# Nanobody mutations at a helical site on a Nostocales toxin

A phenylalanine was the only aromatic residue in the site examined here, a largely helical surface on a toxin from Nostocales. Around it lay small and aliphatic side chains, interspersed with amides and acids. The binder was a nanobody (VHH), numbered sequentially along its chain rather than by an antibody scheme.

Target sequence, possibly one domain of the toxin: MSRRCELTELADQDIFEVSVYVAQNLGVAAAQRFIDTINEKFQLLANSPGLGRSRLDLAPELRSFPVGKYIIFYRPISEGILVVRVLHGARDITSIFEAEQDS

Starting nanobody sequence: EVQLVESGGGLVQPGGSLRLSCAASGRTSGVYLMGWFRQAPGQEREFVALIVWAVGVADYSDSAKGRFTISRDNAKNTVYLQMNSLKPEDTGVYFCAARSYYVNRFSYWGQGTQVTVSS

Here is the predicted structure of the unmutated complex.
């Protein structure tokens, strides 16, 4: 049975923005490596959703998993994961998740 | 899906120039790389040039550097390959390709356009 990895619209936008930043500052090859790595980690987490650290401090059922300087935020779902955000670790994570709950 | 249609191929003498075009249509929102690969008879398909769609950062194979230029027109969803100083070794079928950031491979390919450089 194939394990699912779904992304929110915000997670899609996060990955797009990071790929542009990496391409502009580190080049095309680096952007390709970032995308390859993030997709490999998405599949790893879809196959083993409990691998990330619990982030109940930020939202119900939320987990996080680091990839270099970035952090994947995701929730387990019945047959995989839902990727909620992909954020640079230096960002104010708490404020970002508080703003999303404000709507 | 994404559909890619190449044009601009043809027969040209050594030292000549051609400009290839690749028009993209369909659901292109997830595409982050576009570019060109080529395949000579009896050889594997090889990388020629790539461009990051959103910002225009390009990369080239060693054989293409200094002679070929990749560019984009976002308004027309079109990528161009300007090929100068063509050599017989450049002969082959040139394929436009696109890659989304959802998968670890180029998933979209055109049918190819023939470039023949002969004396």

All structures and outcomes came from computational prediction, and none was measured in an assay. Each trial applied its mutations to the best design so far, termed the parent, and was judged against it. The starting nanobody could not be placed on the toxin with confidence.

## CDR2 and CDR3 against the helices

Trial 1 combined p.Val52His in CDR2 with p.Tyr102Phe in CDR3, and predicted binding to the target was enhanced. A credible complex emerged, in which His52 lay against toxin Ser19, Val20 and Ala23 and hydrogen-bonded to the side chain and backbone of Ser19. Phe102 only grazed toxin Asp12 and Asn39. An imidazole offers both a flat face and polar nitrogens, a plausible match for a serine among small nonpolar residues, although this trial could not separate the two mutations. The double mutant became the parent.

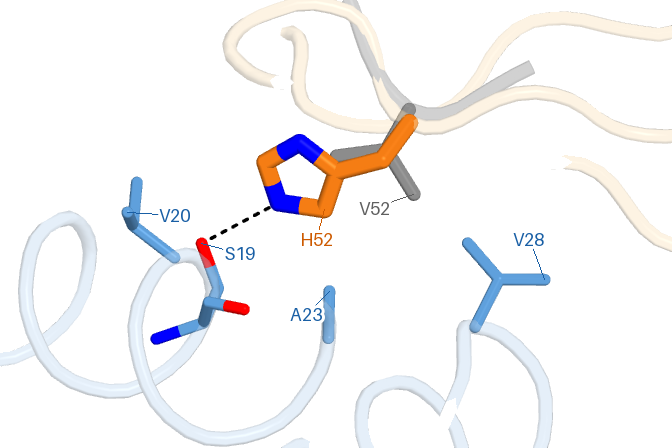
The p.Val52His mutation beside toxin Ser19, Val20, Ala23 and Val28, with the old side chain gray, the new one orange and toxin residues blue, as in all close-ups. Here and below, any dashes link polar atoms that lie close in one sampled model; the text follows the consensus of the predictions, so the two can differ.

In trial 2, introducing p.Arg99Thr into CDR3 gave looser predicted binding. Arg99 had formed a salt bridge with toxin Asp36 while resting against and hydrogen-bonding to toxin Gln32. With threonine, the model found no reliable binding mode. A short, neutral side chain presumably could neither span the gap nor pair with the acid, and the parent was retained.

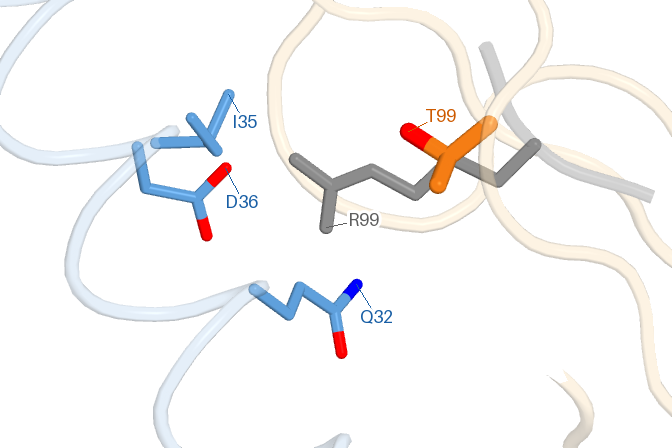
The p.Arg99Thr mutation with toxin Gln32, Ile35 and Asp36.

Following p.His52Leu in trial 3, the target was predicted to be bound far worse than by the parent. The histidine had both covered the toxin's Ser19, Val20 and Ala23 and hydrogen-bonded to the serine, whereas the leucine variant could not be docked convincingly. Leucine supplies nonpolar bulk but no side-chain donor or acceptor, which suggested that hydrophobicity alone was insufficient here. His52 was kept.

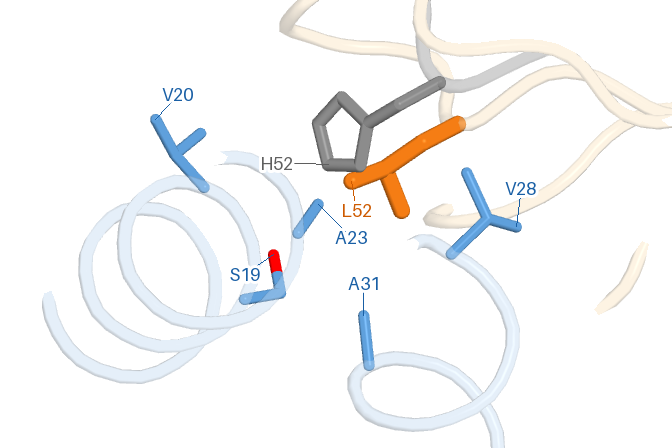
The p.His52Leu mutation with toxin Ser19, Val20, Ala23, Val28 and Ala31.

The p.Arg99Lys variant of trial 4, set against the parent, was a stronger predicted binder. Lysine preserved the salt bridge to toxin Asp36 and the packing and hydrogen bond to toxin Gln32, while nanobody Val57 gained contact with toxin Ala23. Together with the threonine result, this pointed to a need for a long, positively charged side chain. The local contacts did not explain the advantage over arginine, though the smaller head group may have let the nanobody settle differently. Lys99 was carried forward.

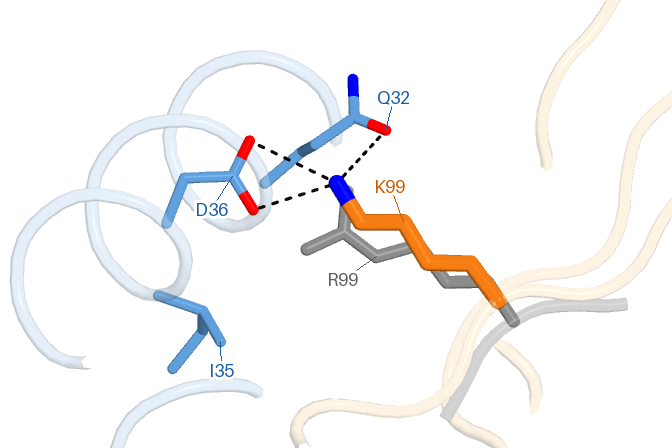
The p.Arg99Lys mutation with toxin Gln32, Ile35 and Asp36.

After p.Asn104Ser in trial 5, the modelled nanobody held the target more loosely than the parent did. Asn104, in CDR3, had leaned on toxin Asp36 and made hydrogen bonds to its backbone and to toxin Asn39. Serine scarcely reached either residue. Its hydroxyl is polar, but it apparently lacked the length and bonding geometry of the amide, and the mutation was discarded.

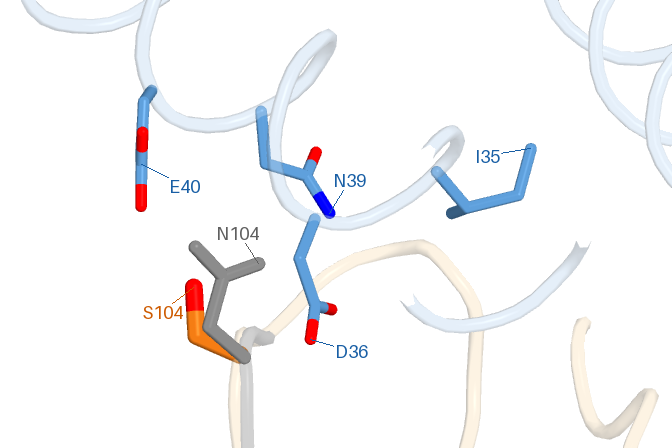
The p.Asn104Ser mutation with toxin Ile35, Asp36, Asn39 and Glu40.

## The rim of the site

Following p.Gly30Arg in trial 6, computed binding was essentially unaltered. Gly30, in CDR1, had no persistent contact with the toxin, whereas arginine extended to form a salt bridge with toxin Asp12. Exposed ion pairs often yield little, because both charges shed water and a flexible side chain must become ordered. Such costs may have cancelled the gain, and the parent was unchanged.

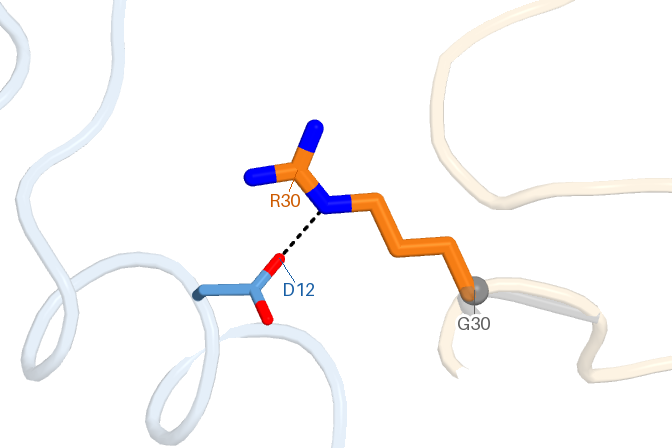
The p.Gly30Arg mutation with toxin Asp12.

Introducing p.Ile51Thr in trial 7 produced tighter predicted binding. Both isoleucine and threonine merely brushed toxin Val28, so direct contact did not account for the result. The differences lay elsewhere, as nanobody Tyr32 and His52 both came to rest against toxin Phe16. A smaller residue next to His52 may have allowed the loops to shift toward that aromatic ring. This variant became the parent.

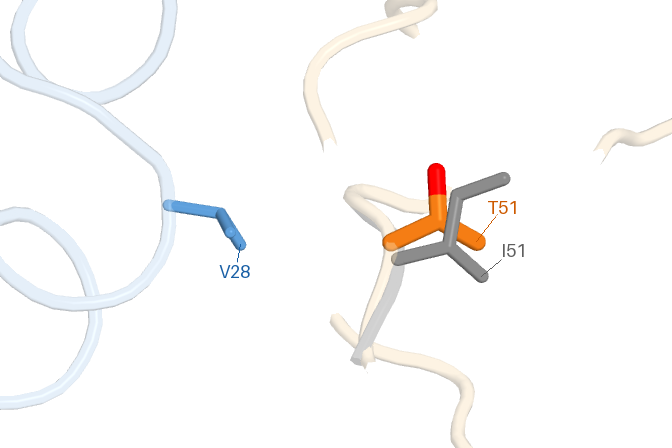
The p.Ile51Thr mutation with toxin Val28.

With p.Phe106Leu in trial 8, the target was expected to be bound worse than by the parent. Phe106, in CDR3, had only skimmed toxin Gln32, and leucine was similarly marginal, now near toxin Asn39. However, nanobody Lys99 lost its hydrogen bond to toxin Gln32, Asn104 lost its bond to the toxin's Asp36 backbone, and Val57 parted from toxin Gly27. New packing of nanobody Leu33 against toxin Val28 did not compensate. The phenyl ring probably supported the loop arrangement, and it was retained.

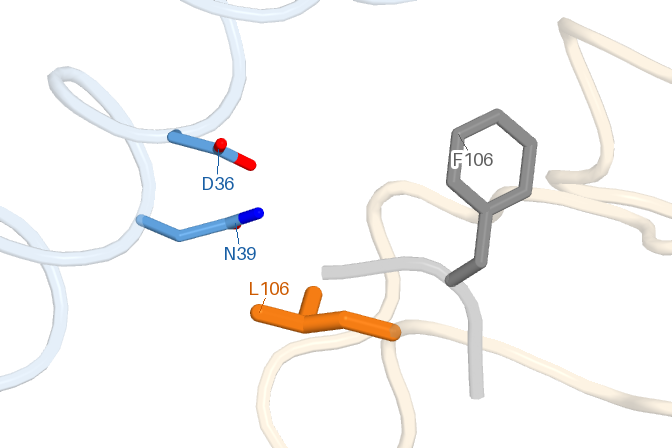
The p.Phe106Leu mutation with toxin Asp36 and Asn39, with the old binder superposed on the new pose.

The p.Phe102Tyr variant of trial 9 was predicted to be a stronger binder than the parent. Phenylalanine had made only glancing contact with toxin Asp12 and Asn39. Tyrosine packed against toxin Leu7, on a strand, and hydrogen-bonded to Asp12, although nanobody Tyr32 lost contact with toxin Gln32. A phenol seemed well suited to a spot where a leucine adjoined a carboxylate. The mutation restored the starting residue and was carried forward, implying that His52 had probably supplied the gain in trial 1.

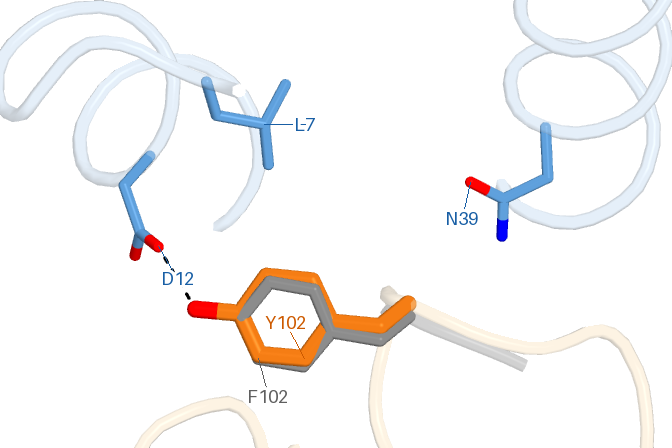
The p.Phe102Tyr mutation with toxin Leu7, Asp12 and Asn39.

## The surface around toxin Phe16 and Asp12

After p.His52Tyr in trial 10, the nanobody was predicted to hold the target far more loosely than the parent did. His52 had been nestled against toxin Phe16, Ser19, Val20 and Ala23, with a hydrogen bond to Ser19. The tyrosine variant yielded no dependable complex. Although tyrosine is aromatic and can form hydrogen bonds, it is larger and carries its polar group farther out. Considered with valine and leucine, it suggested that this position needed compactness and polarity together. The parent was retained.

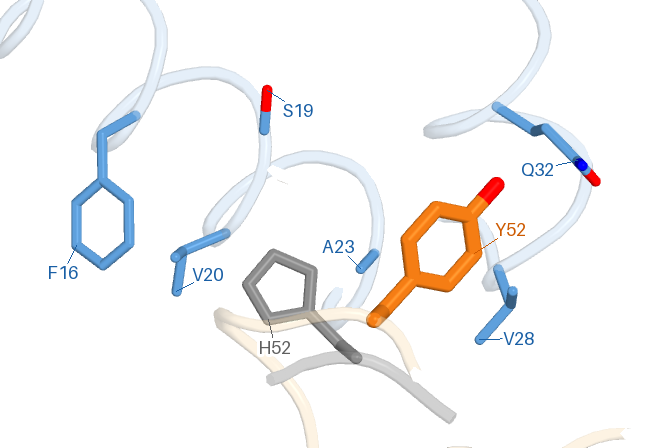
The p.His52Tyr mutation with toxin Phe16, Ser19, Val20, Ala23, Val28 and Gln32.

Trial 11 applied p.Gly30Arg to a parent that now carried Thr51 and Tyr102, and predicted binding was reduced. As before, arginine formed a salt bridge with toxin Asp12 where glycine had made no lasting contact. That acid was now engaged by nanobody Tyr102 as well as Tyr101, so another partner may have offered too little to repay the loss of a flexible glycine. The contacts themselves did not establish the cause. Gly30 was kept.

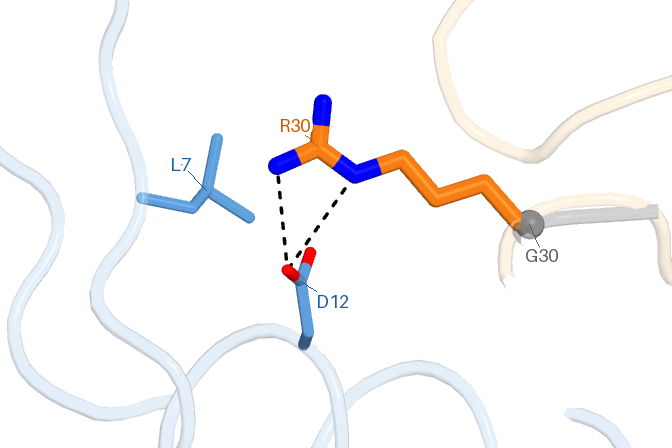
The p.Gly30Arg mutation with toxin Leu7 and Asp12.

Introducing p.Leu33Pro into CDR1 in trial 12 led to much looser predicted binding. Leu33 had lain against toxin Gln32, and with proline the nanobody's placement became uncertain. Proline removes the backbone NH and restricts the main chain, so it may have distorted the end of CDR1 and displaced the adjacent Tyr32, besides removing the leucine contact. The mutation was not adopted.

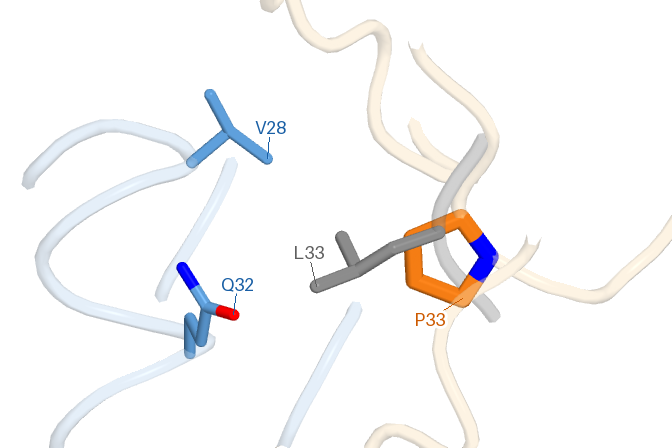
The p.Leu33Pro mutation with toxin Val28 and Gln32, with the variant superposed on the earlier design's pose.

Following p.Tyr101His in trial 13, the modelled target was bound about as well as by the parent. Tyr101, in CDR3, had packed against toxin Asp12, Ile15 and Phe16 and hydrogen-bonded to the side chain and backbone of Asp12, while its own backbone bonded to toxin Asn39. Histidine gave up the Phe16 contact and the bond to the Asp12 backbone but kept the rest, and nanobody Tyr32 regained toxin Gln32. A smaller polar ring thus appeared adequate here, though with no advantage, and Tyr101 remained.

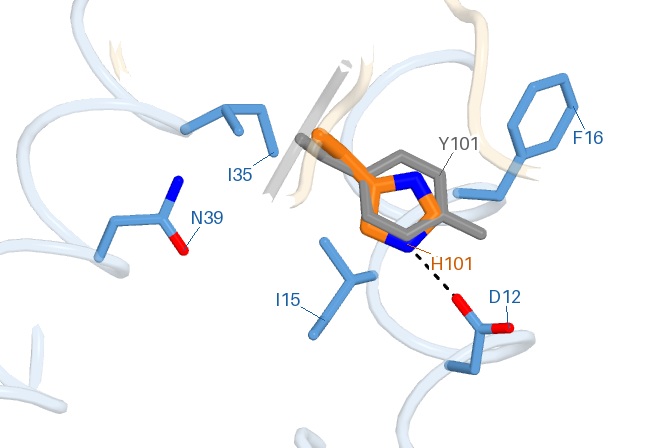
The p.Tyr101His mutation with toxin Asp12, Ile15, Phe16, Ile35 and Asn39.

The trial 14 variant, carrying p.Tyr32Leu in CDR1 and p.Val57Tyr in CDR2, was a much weaker predicted binder than the parent. Nanobody Tyr32 had covered toxin Phe16, Ser19 and Ile35, and Val57 had fitted against toxin Ala23 and Gly27. No trustworthy pose remained. Leucine may have underfilled the first space, or tyrosine may have crowded the second, but neither mutation was tested alone. Both were discarded.

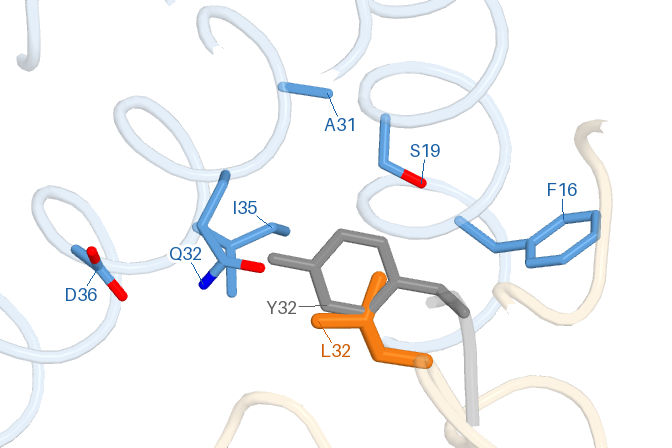
The p.Tyr32Leu mutation with toxin Phe16, Ser19, Ala31, Gln32, Ile35 and Asp36.

After p.Tyr102Phe and p.Val103Ala in trial 15, the computed hold on the target was looser than the parent's. Phe102 still met toxin Leu7 but lost the hydrogen bond to Asp12, and alanine, like valine, was barely in contact with toxin Asp36 and Asn39. Hydrogen bonds also disappeared between nanobody Lys99 and toxin Gln32, the Tyr101 backbone and toxin Asn39, and Asn104 and the toxin's Asp36 backbone, although nanobody Tyr32 gained contact with toxin Gln32. The result agreed with the preference for tyrosine in trial 9, but the contribution of Ala103 was unresolved. The parent was retained.

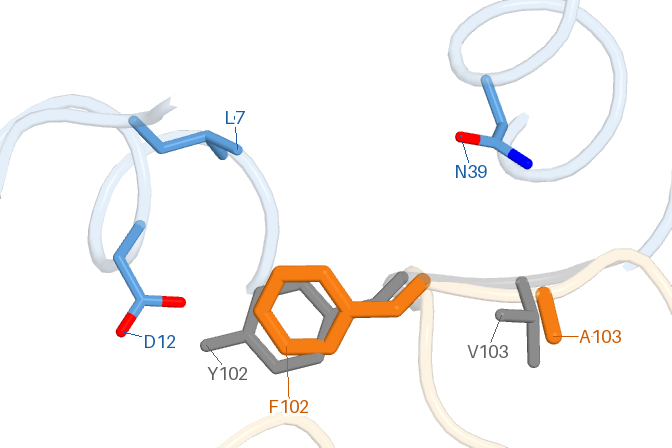
The p.Tyr102Phe and p.Val103Ala mutations with toxin Leu7, Asp12 and Asn39.

## The CDR2 turn

Following p.Gly56Asp in trial 16, predicted binding was effectively unaltered. Neither glycine nor aspartate engaged the toxin consistently, and the only contact gained was between nanobody Tyr32 and toxin Gln32. The carboxylate presumably faced solvent, and the mutation was not carried forward.

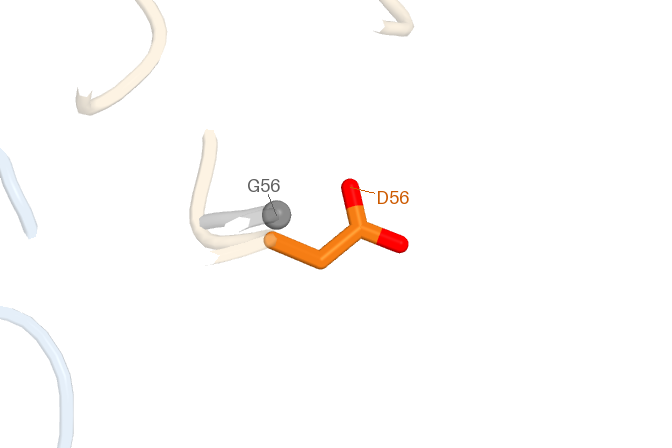
The p.Gly56Asp mutation, with no toxin residue close enough to be drawn.

## The interface as a whole

The best design was that of trial 9, which differed from the start by p.Ile51Thr, p.Val52His and p.Arg99Lys. Its interface was modelled with confidence, and its predicted binding was far better than that of the starting nanobody.

Final nanobody sequence: EVQLVESGGGLVQPGGSLRLSCAASGRTSGVYLMGWFRQAPGQEREFVALTHWAVGVADYSDSAKGRFTISRDNAKNTVYLQMNSLKPEDTGVYFCAAKSYYVNRFSYWGQGTQVTVSS

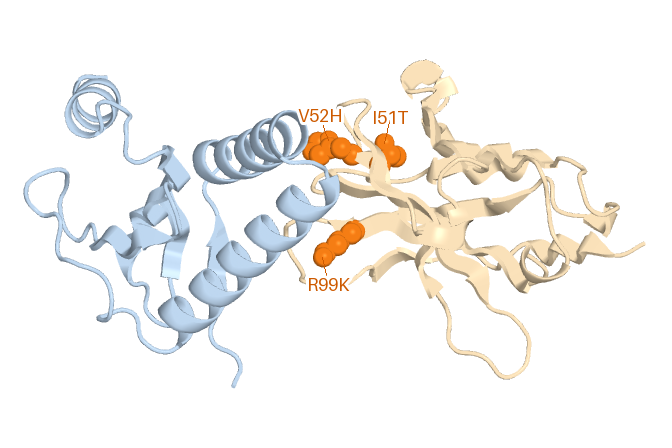
The whole final complex, with the toxin pale blue, the nanobody pale orange and side chains differing from the start shown as orange spheres.

The predictions favored a compact polar ring, histidine, at nanobody position 52 against toxin Ser19, and a long cation at 99, preferably lysine, for toxin Asp36 and Gln32. They also favored an amide at 104 for toxin Asp36 and Asn39, a polar ring at 101 for toxin Asp12 and Ile15, and tyrosine at 102 for toxin Leu7 and Asp12. Nanobody Tyr32, His52, Ala54 and Tyr101 surrounded toxin Phe16, while Leu33, Leu50, Val55 and Val57 supplied aliphatic packing against toxin Gln32, Val28, Gln24 and the Ala23/Gly27 patch, respectively. Thr51 and Phe106 appeared to help indirectly.

The predictions disfavored leucine or tyrosine at nanobody position 52, short side chains at 99 or 104, proline at 33, leucine at 106, and the combination of Leu32 with Tyr57. Added charge at 30 or 56 brought no predicted benefit, even when it created a salt bridge.